Antibody replacements against uroporphyrin-III methyltransferase

This site on uroporphyrin-III methyltransferase mixes arginine-rich loops with aromatic side chains and a polar helix. A binder must cover the nonpolar patches while leaving each charge either a partner or access to water. Arginine poses both problems at once, with its hydrocarbon stem and charged tip.

The target sequence is: MIIHCKRAYEAASAGDGQRFLVDRLWPRGVSREQLQAQWLKDVAPSTELRQWFDHRAERWDAFRQRYQQELAAHPQLLAPLRDALDAGPVTLVYGARDTEHNQAVALREYLLSHPRRTP

The starting antibody Fv is: VH: EVQLVQSGAEVKKPGSSVKVSCKASGGNFLDYYFSWVRQAPGQGLEWMGAIIPFAGVINYAQKFQGRVTITADESTSTAYMELSSLRSEDTAVYYCARIKLGESPFDYWGQGTLVTVSS VL: NFMLTQPHSVSESPGKTVTISCTRSSGSITDAHVQWYQQRPGSAPTTVIYENSYRASGVPDRFSGSIDSSSNSASLTISGLKTEDEADYYCQSYDSDVASEVFGGGTKLTVL

A model of the two together, with the target as the first chain:
């Protein structure tokens, strides 16, 4: 599986594959034409979790654990991402300035550690 | 403590330009989307454009395209708006306001700068 | 490019409930979050509601926000009206097609 994380302000490239915005809020300053991503707002962290995290690095480990619990509670929401990964690379798009401590990074870690099972 | 402090009131002649400053204190200047919003006497709020300093992104409302220039100086934590070819209809209070990246509301507004355009 | 249309004015007596509408002209109200701002004379606006229905810090429970996809609108509801609620109220949303902020025309609330 090839999963990239890219800020909404970086240009799309051919290697991105299918692009998904994983934010509950649309990134300010970016148009739909510029972003070229399917908006998966329900996959993003809850508003309450996002606000509690508030980009605080000391909360990163707890944020990752709580976000993984949210993802595990609604596995059906990941179907578009899992279908896209079966077809090729996927890029998770996010609006945050911090490239290391954001929900796209946590979602990538979750998808890599919880691959779709086959019977 | 967060403050957005704007430059003082100005009286301008038709055909001239005005440049309003908005100095931000408190927090990190690069975490924010800065907008300019004006309000003519007795009228509503009108968005003019915005800048995201960390990403170099600038957007203008269509109505002001070609007359407005928005810039930022990270070293002084200051955003600027310049409006050219002034007319009497441009008489208004000009506000700067910010949105924390990853959030939705304008959480702080400057005090406003009255620009009066008269012969 | 969409517009947000609000009534020019509304009035109600103290203790009563008022609802201020905000109708989106094209596209869906659900395409972006709606914020509500209060502005008293001579002052900059302040946030009342963000993300359709969340109250900003310090805003009393009698303020609530909602959206209705069938009428393509947002609403600010103020129950238990107080004279201090007399102000102008603006809805606001984001137009992702042109990367622009959109404000409604504003509603003057009078408490009689």
């Amino acid at each position: 599986m090839i999963i990239h994380c890219k800020r909404a302000y970086e240009a799309a490239s051919a290697g991105d594959g299918q692009r998904f915005l994983v934010d509950r809020l649309w990134p300010r300053g970016v148009s739909r034409e510029q972003l070229q991503a399917q908006w998966l707002k329900d996959v993003a962290p809850s508003t309450e979790l996002r606000q509690w995290f508030d980009h605080r690095a000391e909360r990163w480990d707890a944020f990752r654990q709580r976000y993984q619990q949210e993802l595990a509670a609604h596995p059906q929401l990941l179907a578009p991402l899992r279908d896209a990964l079966d077809a090729g690379p996927v890029t998770l798009v996010y609006g945050a300035r911090d490239t290391e401590h954001n929900q796209a990074v946590a979602l990538r870690e979750y998808l890599l550690s919880h691959p779709r099972r086959t019977p | 403590e967060v403050q957005l402090v704007q430059s003082g009131a100005e009286v301008k002649k038709p055909g001239s330009s005005v440049k309003v400053s908005c100095k931000a204190s408190g927090g990190n200047f690069l975490d924010y989307y800065f907008s300019w919003v004006r309000q003519a006497p007795g009228q509503g709020l009108e968005w003019m454009g915005a800048i995201i300093p960390f990403a170099g992104v600038i957007n203008y409302a269509q109505k002001f395209q070609g007359r407005v220039t928005i810039t930022a100086d990270e070293s002084t934590s200051t955003a600027y708006m310049e409006l050219s070819s002034l007319r009497s209809e441009d008489t208004a209070v000009y506000y700067c306001a910010r949105i924390k990246l990853g959030e939705s509301p304008f959480d702080y507004w400057g005090q406003g700068t009255l620009v009066t355009v008269s012969s | 490019n969409f517009m947000l249309t609000q009534p020019h004015s509304v009035s109600e007596s103290p203790g009563k409930t008022v609802t201020i509408s905000c109708t989106r002209s094209s596209g869906s109200i659900t395409d972006a979050h709606v914020q509500w701002y209060q502005q008293r004379p001579g002052s900059a606006p302040t946030t009342v509601i963000y993300e359709n229905s969340y109250r900003a810090s310090g805003v009393p429970d009698r303020f609530s926000g909602s959206i209705d996809s069938s009428s393509n609108s947002a609403s600010l509801t103020i129950s238990g009206l107080k004279t201090e609620d007399e102000a102008d109220y603006y809805c606001q949303s984001y137009d992702s097609d042109v990367a622009s902020e959109v404000f409604g025309g504003g509603t003057k609330l009078t408490v009689l």

All structures and binding outcomes here come from computation, and none has been measured. Numbering is sequential along each chain. Binder residues carry VH or VL, and unlabelled residues belong to the target. Each step is compared with the reference, the best design so far.

Step 1 is VH I99T, in CDR-H3, where the isoleucine lies against target R28. Once it is introduced, the Fv is predicted to be neither a tighter nor a weaker binder. Threonine makes no lasting contact. VH S104 loses a backbone hydrogen bond to R28, while VH E103 no longer sits near the like-charged D54, so these effects may cancel. The start remains the reference.

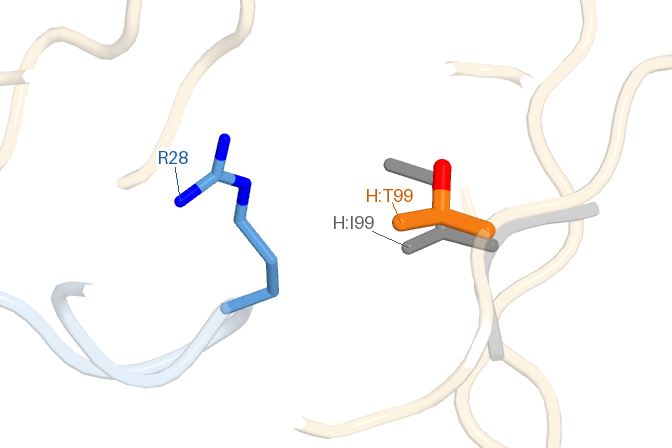
VH I99T beside target R28, with the old side chain gray, the new one orange and the target blue. The close-ups each come from a single predicted structure, whose polar contacts are dashed; the text follows the consensus of the predictions, so the two can differ.

Step 2 is VL D31N + VL Y50V + VL D97Y. VL D31 grazes R32 and W39, the framework tyrosine touches and hydrogen-bonds to Q51, and VL D97 grazes S31 and R32. With this trio, modelled binding stays where it was, and none is kept. The asparagine brushes W39, the valine leaves Q51, and the new tyrosine rests on R32. Their separate effects cannot be read from this step.

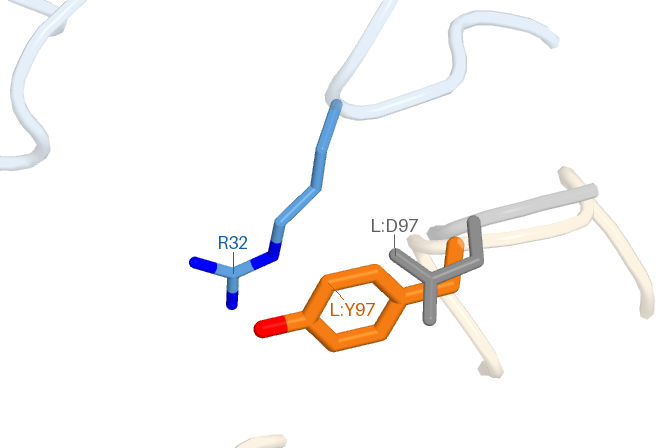
VL D97Y beside target R32.

Step 3 is VH Y33T, replacing a CDR-H1 ring that leans on R28. After this replacement, the Fv likely binds as before, and the reference stands. Threonine still reaches R28, although VH I52 loses contact with Y9, suggesting that the ring is dispensable.

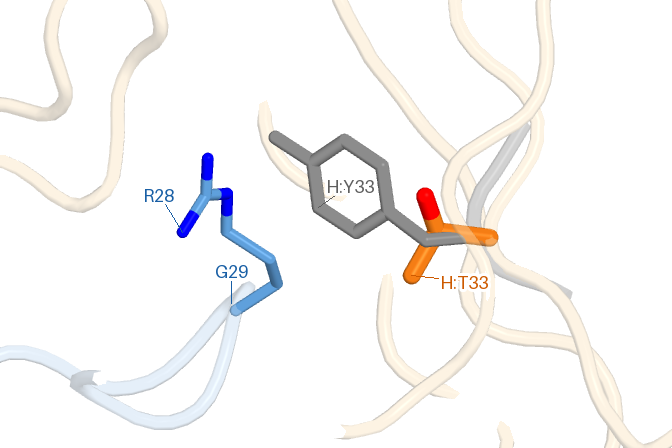
VH Y33T with target R28 and G29.

Step 4 is VH L101F, at a CDR-H3 leucine that only skims Y9 and H55. The prediction is that it makes the Fv bind no differently, so leucine stays. Phenylalanine settles against Y9, but VL E101 loses its packing against R28, perhaps offsetting the gain.

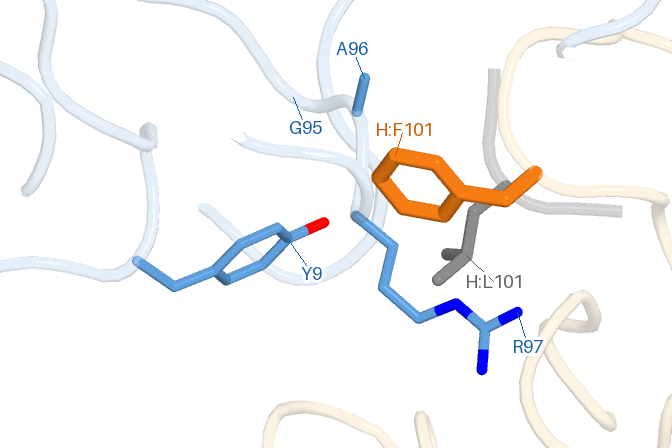
VH L101F with target Y9, G95, A96 and R97.

Step 5 is VL Y50G, removing the framework side chain that touches and hydrogen-bonds to Q51. Once glycine is introduced, computed binding is neither tighter nor weaker, and the reference is unchanged. Like valine earlier, glycine gives up Q51, so that contact probably contributes little.

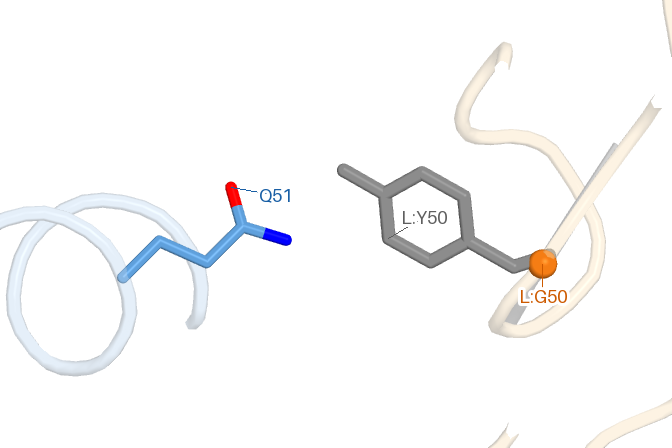
VL Y50G beside target Q51.

Step 6 is VH I52V, in CDR-H2, where isoleucine sits against Y9. Here, predicted binding gets better, and this variant becomes the reference. Valine keeps the Y9 contact, while VL A99 loses one with G29. A side chain one carbon smaller may fit more comfortably, but the contacts do not explain the gain.

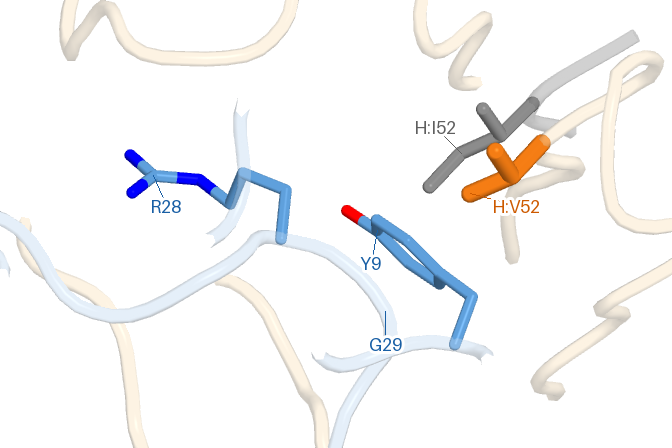
VH I52V with target Y9, R28 and G29.

Step 7 is VL D31V, at a CDR-L1 aspartate that now grazes only W39. After the replacement, the Fv is expected to bind as before, and aspartate stays. Valine brushes R32, W39 and K41, and VH N59 gains contact with G29. The position seems too peripheral for its charge to matter much.

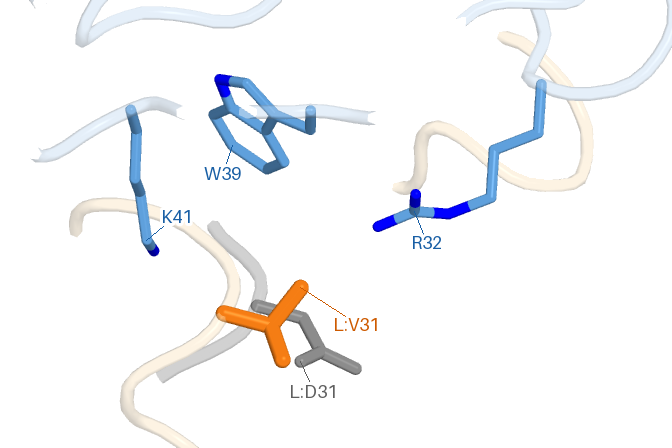
VL D31V with target R32, W39 and K41.

Step 8 is VL Y94D. This CDR-L3 tyrosine lies against W26 and R28 and hydrogen-bonds to the backbone of G29 and V30. In the prediction, the replacement makes the Fv bind worse, so it is dropped. Aspartate forms a salt bridge with R28, and VL A99 regains G29, but the tyrosine's contacts disappear. So do the VL T30 backbone hydrogen bond to K41 and the packing of VL E101 against R28. One charge pair apparently cannot replace a side chain that both covers the loop and holds its backbone.

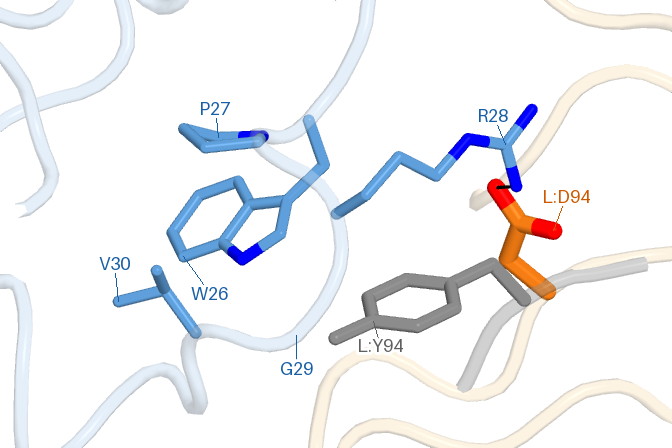
VL Y94D with target W26, P27, R28, G29 and V30.

Step 9 is VH K100M. This CDR-H3 lysine forms a salt bridge with D54 in the starting model, but only skims D54 and H55 in the reference. Once methionine is introduced, modelled binding is neither tighter nor weaker, and lysine stays. Methionine grazes R97, and other VH contacts reshuffle around R97 and G29. The positive charge appears to add little.

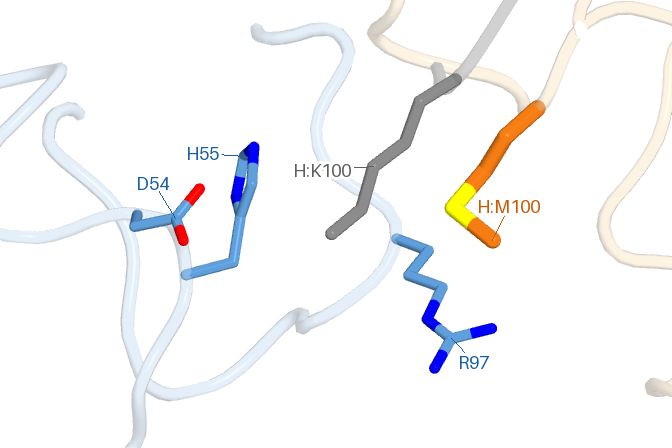
VH K100M with target D54, H55 and R97.

Step 10 is VH L101I, again at the leucine that lightly touches Y9 and H55. With this isomer, predicted binding gets better, and it joins VH I52V in the reference. Backbone hydrogen bonds appear from VH I101 to H55 and from VH L30 to R97. Unlike leucine and phenylalanine, isoleucine branches next to the backbone, which may favor a loop shape suited to hydrogen bonding.

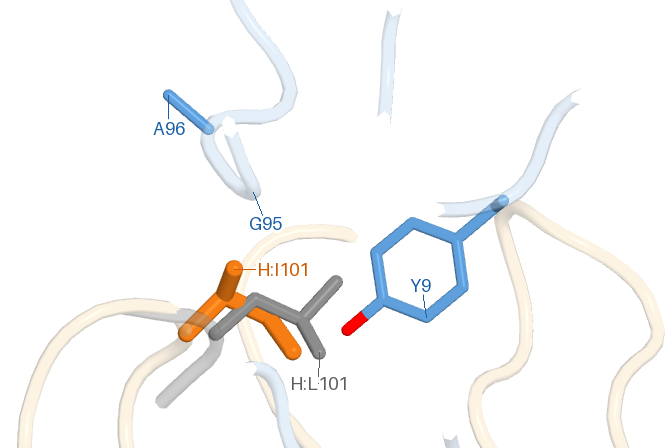
VH L101I with target Y9, G95 and A96.

Step 11 is VH I99M + VH P105Y + VL H33P. The isoleucine rests on R28, the CDR-H3 proline has no lasting target contact, and the CDR-L1 histidine rests on L25. After these replacements, the Fv is expected to bind tighter, and all three enter the reference. Methionine keeps R28, the new proline keeps L25, and the tyrosine finds no steady partner. Elsewhere, VH E103 gains a hydrogen bond to Q51, and VL E51 and VL A99 settle against T47 and G29, respectively. Hydrogen bonds from VH G102 to R50 and VL Y94 to V30 are lost. The loops may be seating differently, but no single replacement can take the credit.

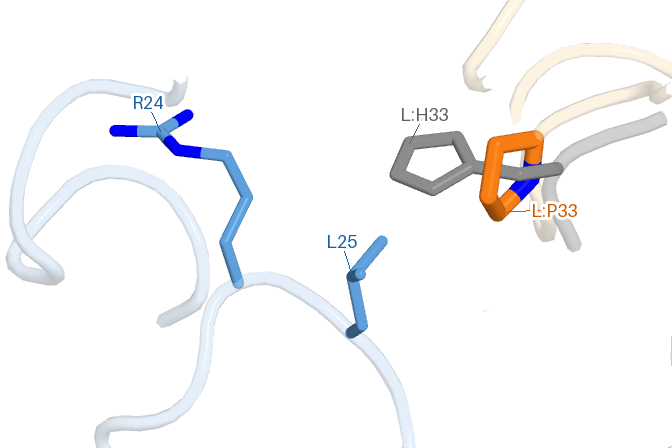
VL H33P with target R24 and L25.

Step 12 is VL Y54L, at a CDR-L2 tyrosine that covers helix residues T47 and E48 and hydrogen-bonds to the latter. The replacement is predicted to make the Fv bind no differently and is not kept. Leucine merely brushes T47 and Q51, and the recent VH E103 bond to Q51 and VL E51 packing against T47 vanish. These helix contacts may be worth little, perhaps because water serves the polar groups as well.

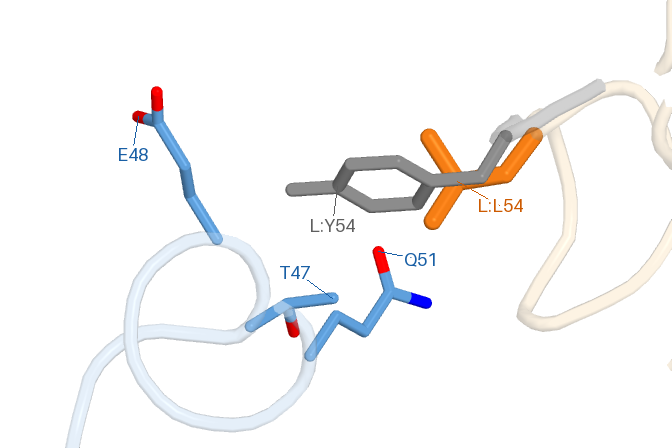
VL Y54L with target T47, E48 and Q51.

Step 13 repeats VH Y33T on the current reference, where the ring still leans on R28. Once it is introduced, computed binding is again neither tighter nor weaker, and tyrosine stays. Threonine now scarcely reaches R28, which suggests that close contact from here is optional.

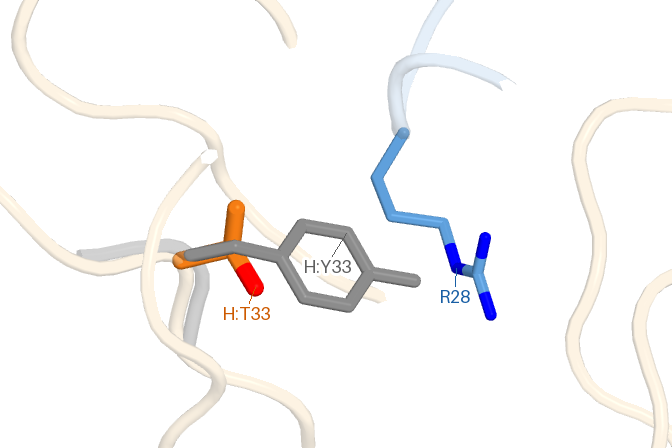
VH Y33T beside target R28.

Step 14 is VH Y33S, at the same tyrosine against R28. With serine, predicted binding stays where it was, as does the reference. Serine has no stable target contact, and VH V52 loses Y9. Together with both threonine results, this points to a tolerant position.

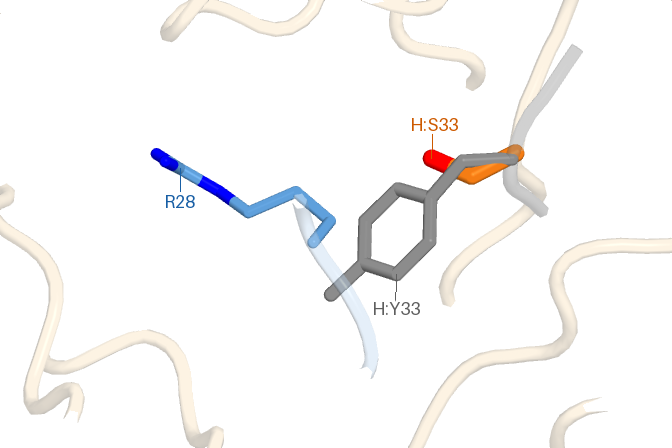
VH Y33S beside target R28.

The best design is that of step 11, carrying VH I52V + VH I99M + VH L101I + VH P105Y + VL H33P. It is predicted to bind far better than the start, and its interface is modelled with confidence.

Its sequence is: VH: EVQLVQSGAEVKKPGSSVKVSCKASGGNFLDYYFSWVRQAPGQGLEWMGAIVPFAGVINYAQKFQGRVTITADESTSTAYMELSSLRSEDTAVYYCARMKIGESYFDYWGQGTLVTVSS VL: NFMLTQPHSVSESPGKTVTISCTRSSGSITDAPVQWYQQRPGSAPTTVIYENSYRASGVPDRFSGSIDSSSNSASLTISGLKTEDEADYYCQSYDSDVASEVFGGGTKLTVL

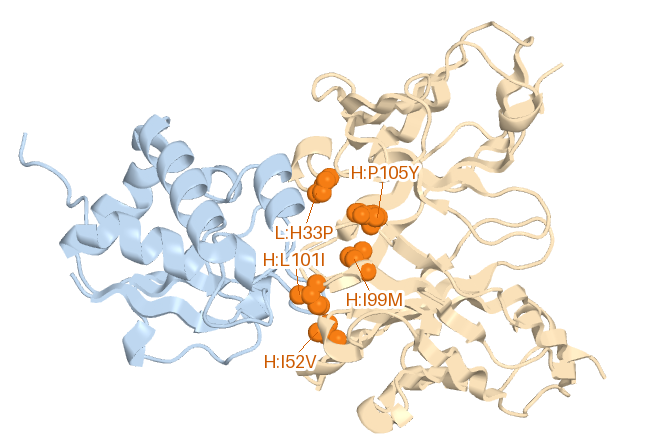
The final complex, with the target pale blue, the binder pale orange and side chains that differ from the start as orange spheres.

Against this target, the predictions favor tyrosine at VL 94, covering W26 and R28 while hydrogen-bonding to the loop backbone. They also favor precise aliphatic shapes: valine at VH 52 against Y9, and isoleucine at VH 101 near H55. Methionine at VH 99 against R28, proline at VL 33 against L25 and tyrosine at VH 105 are supported only as a set.

Around these, the final model places VH F54 against R7, Y9 and R97, and meets the target's arginines with acids: VH D31 with R97, VH E103 and VL E51 with R50, VL D97 with R32, and VL E101 with R28. No step tests these pairings alone. VH 33, VH 100, VL 31, VL 50 and VL 54 tolerate the replacements tried. What the predictions advise against is trading the aromatic side chain at VL 94 for a short acid, even when that creates a salt bridge.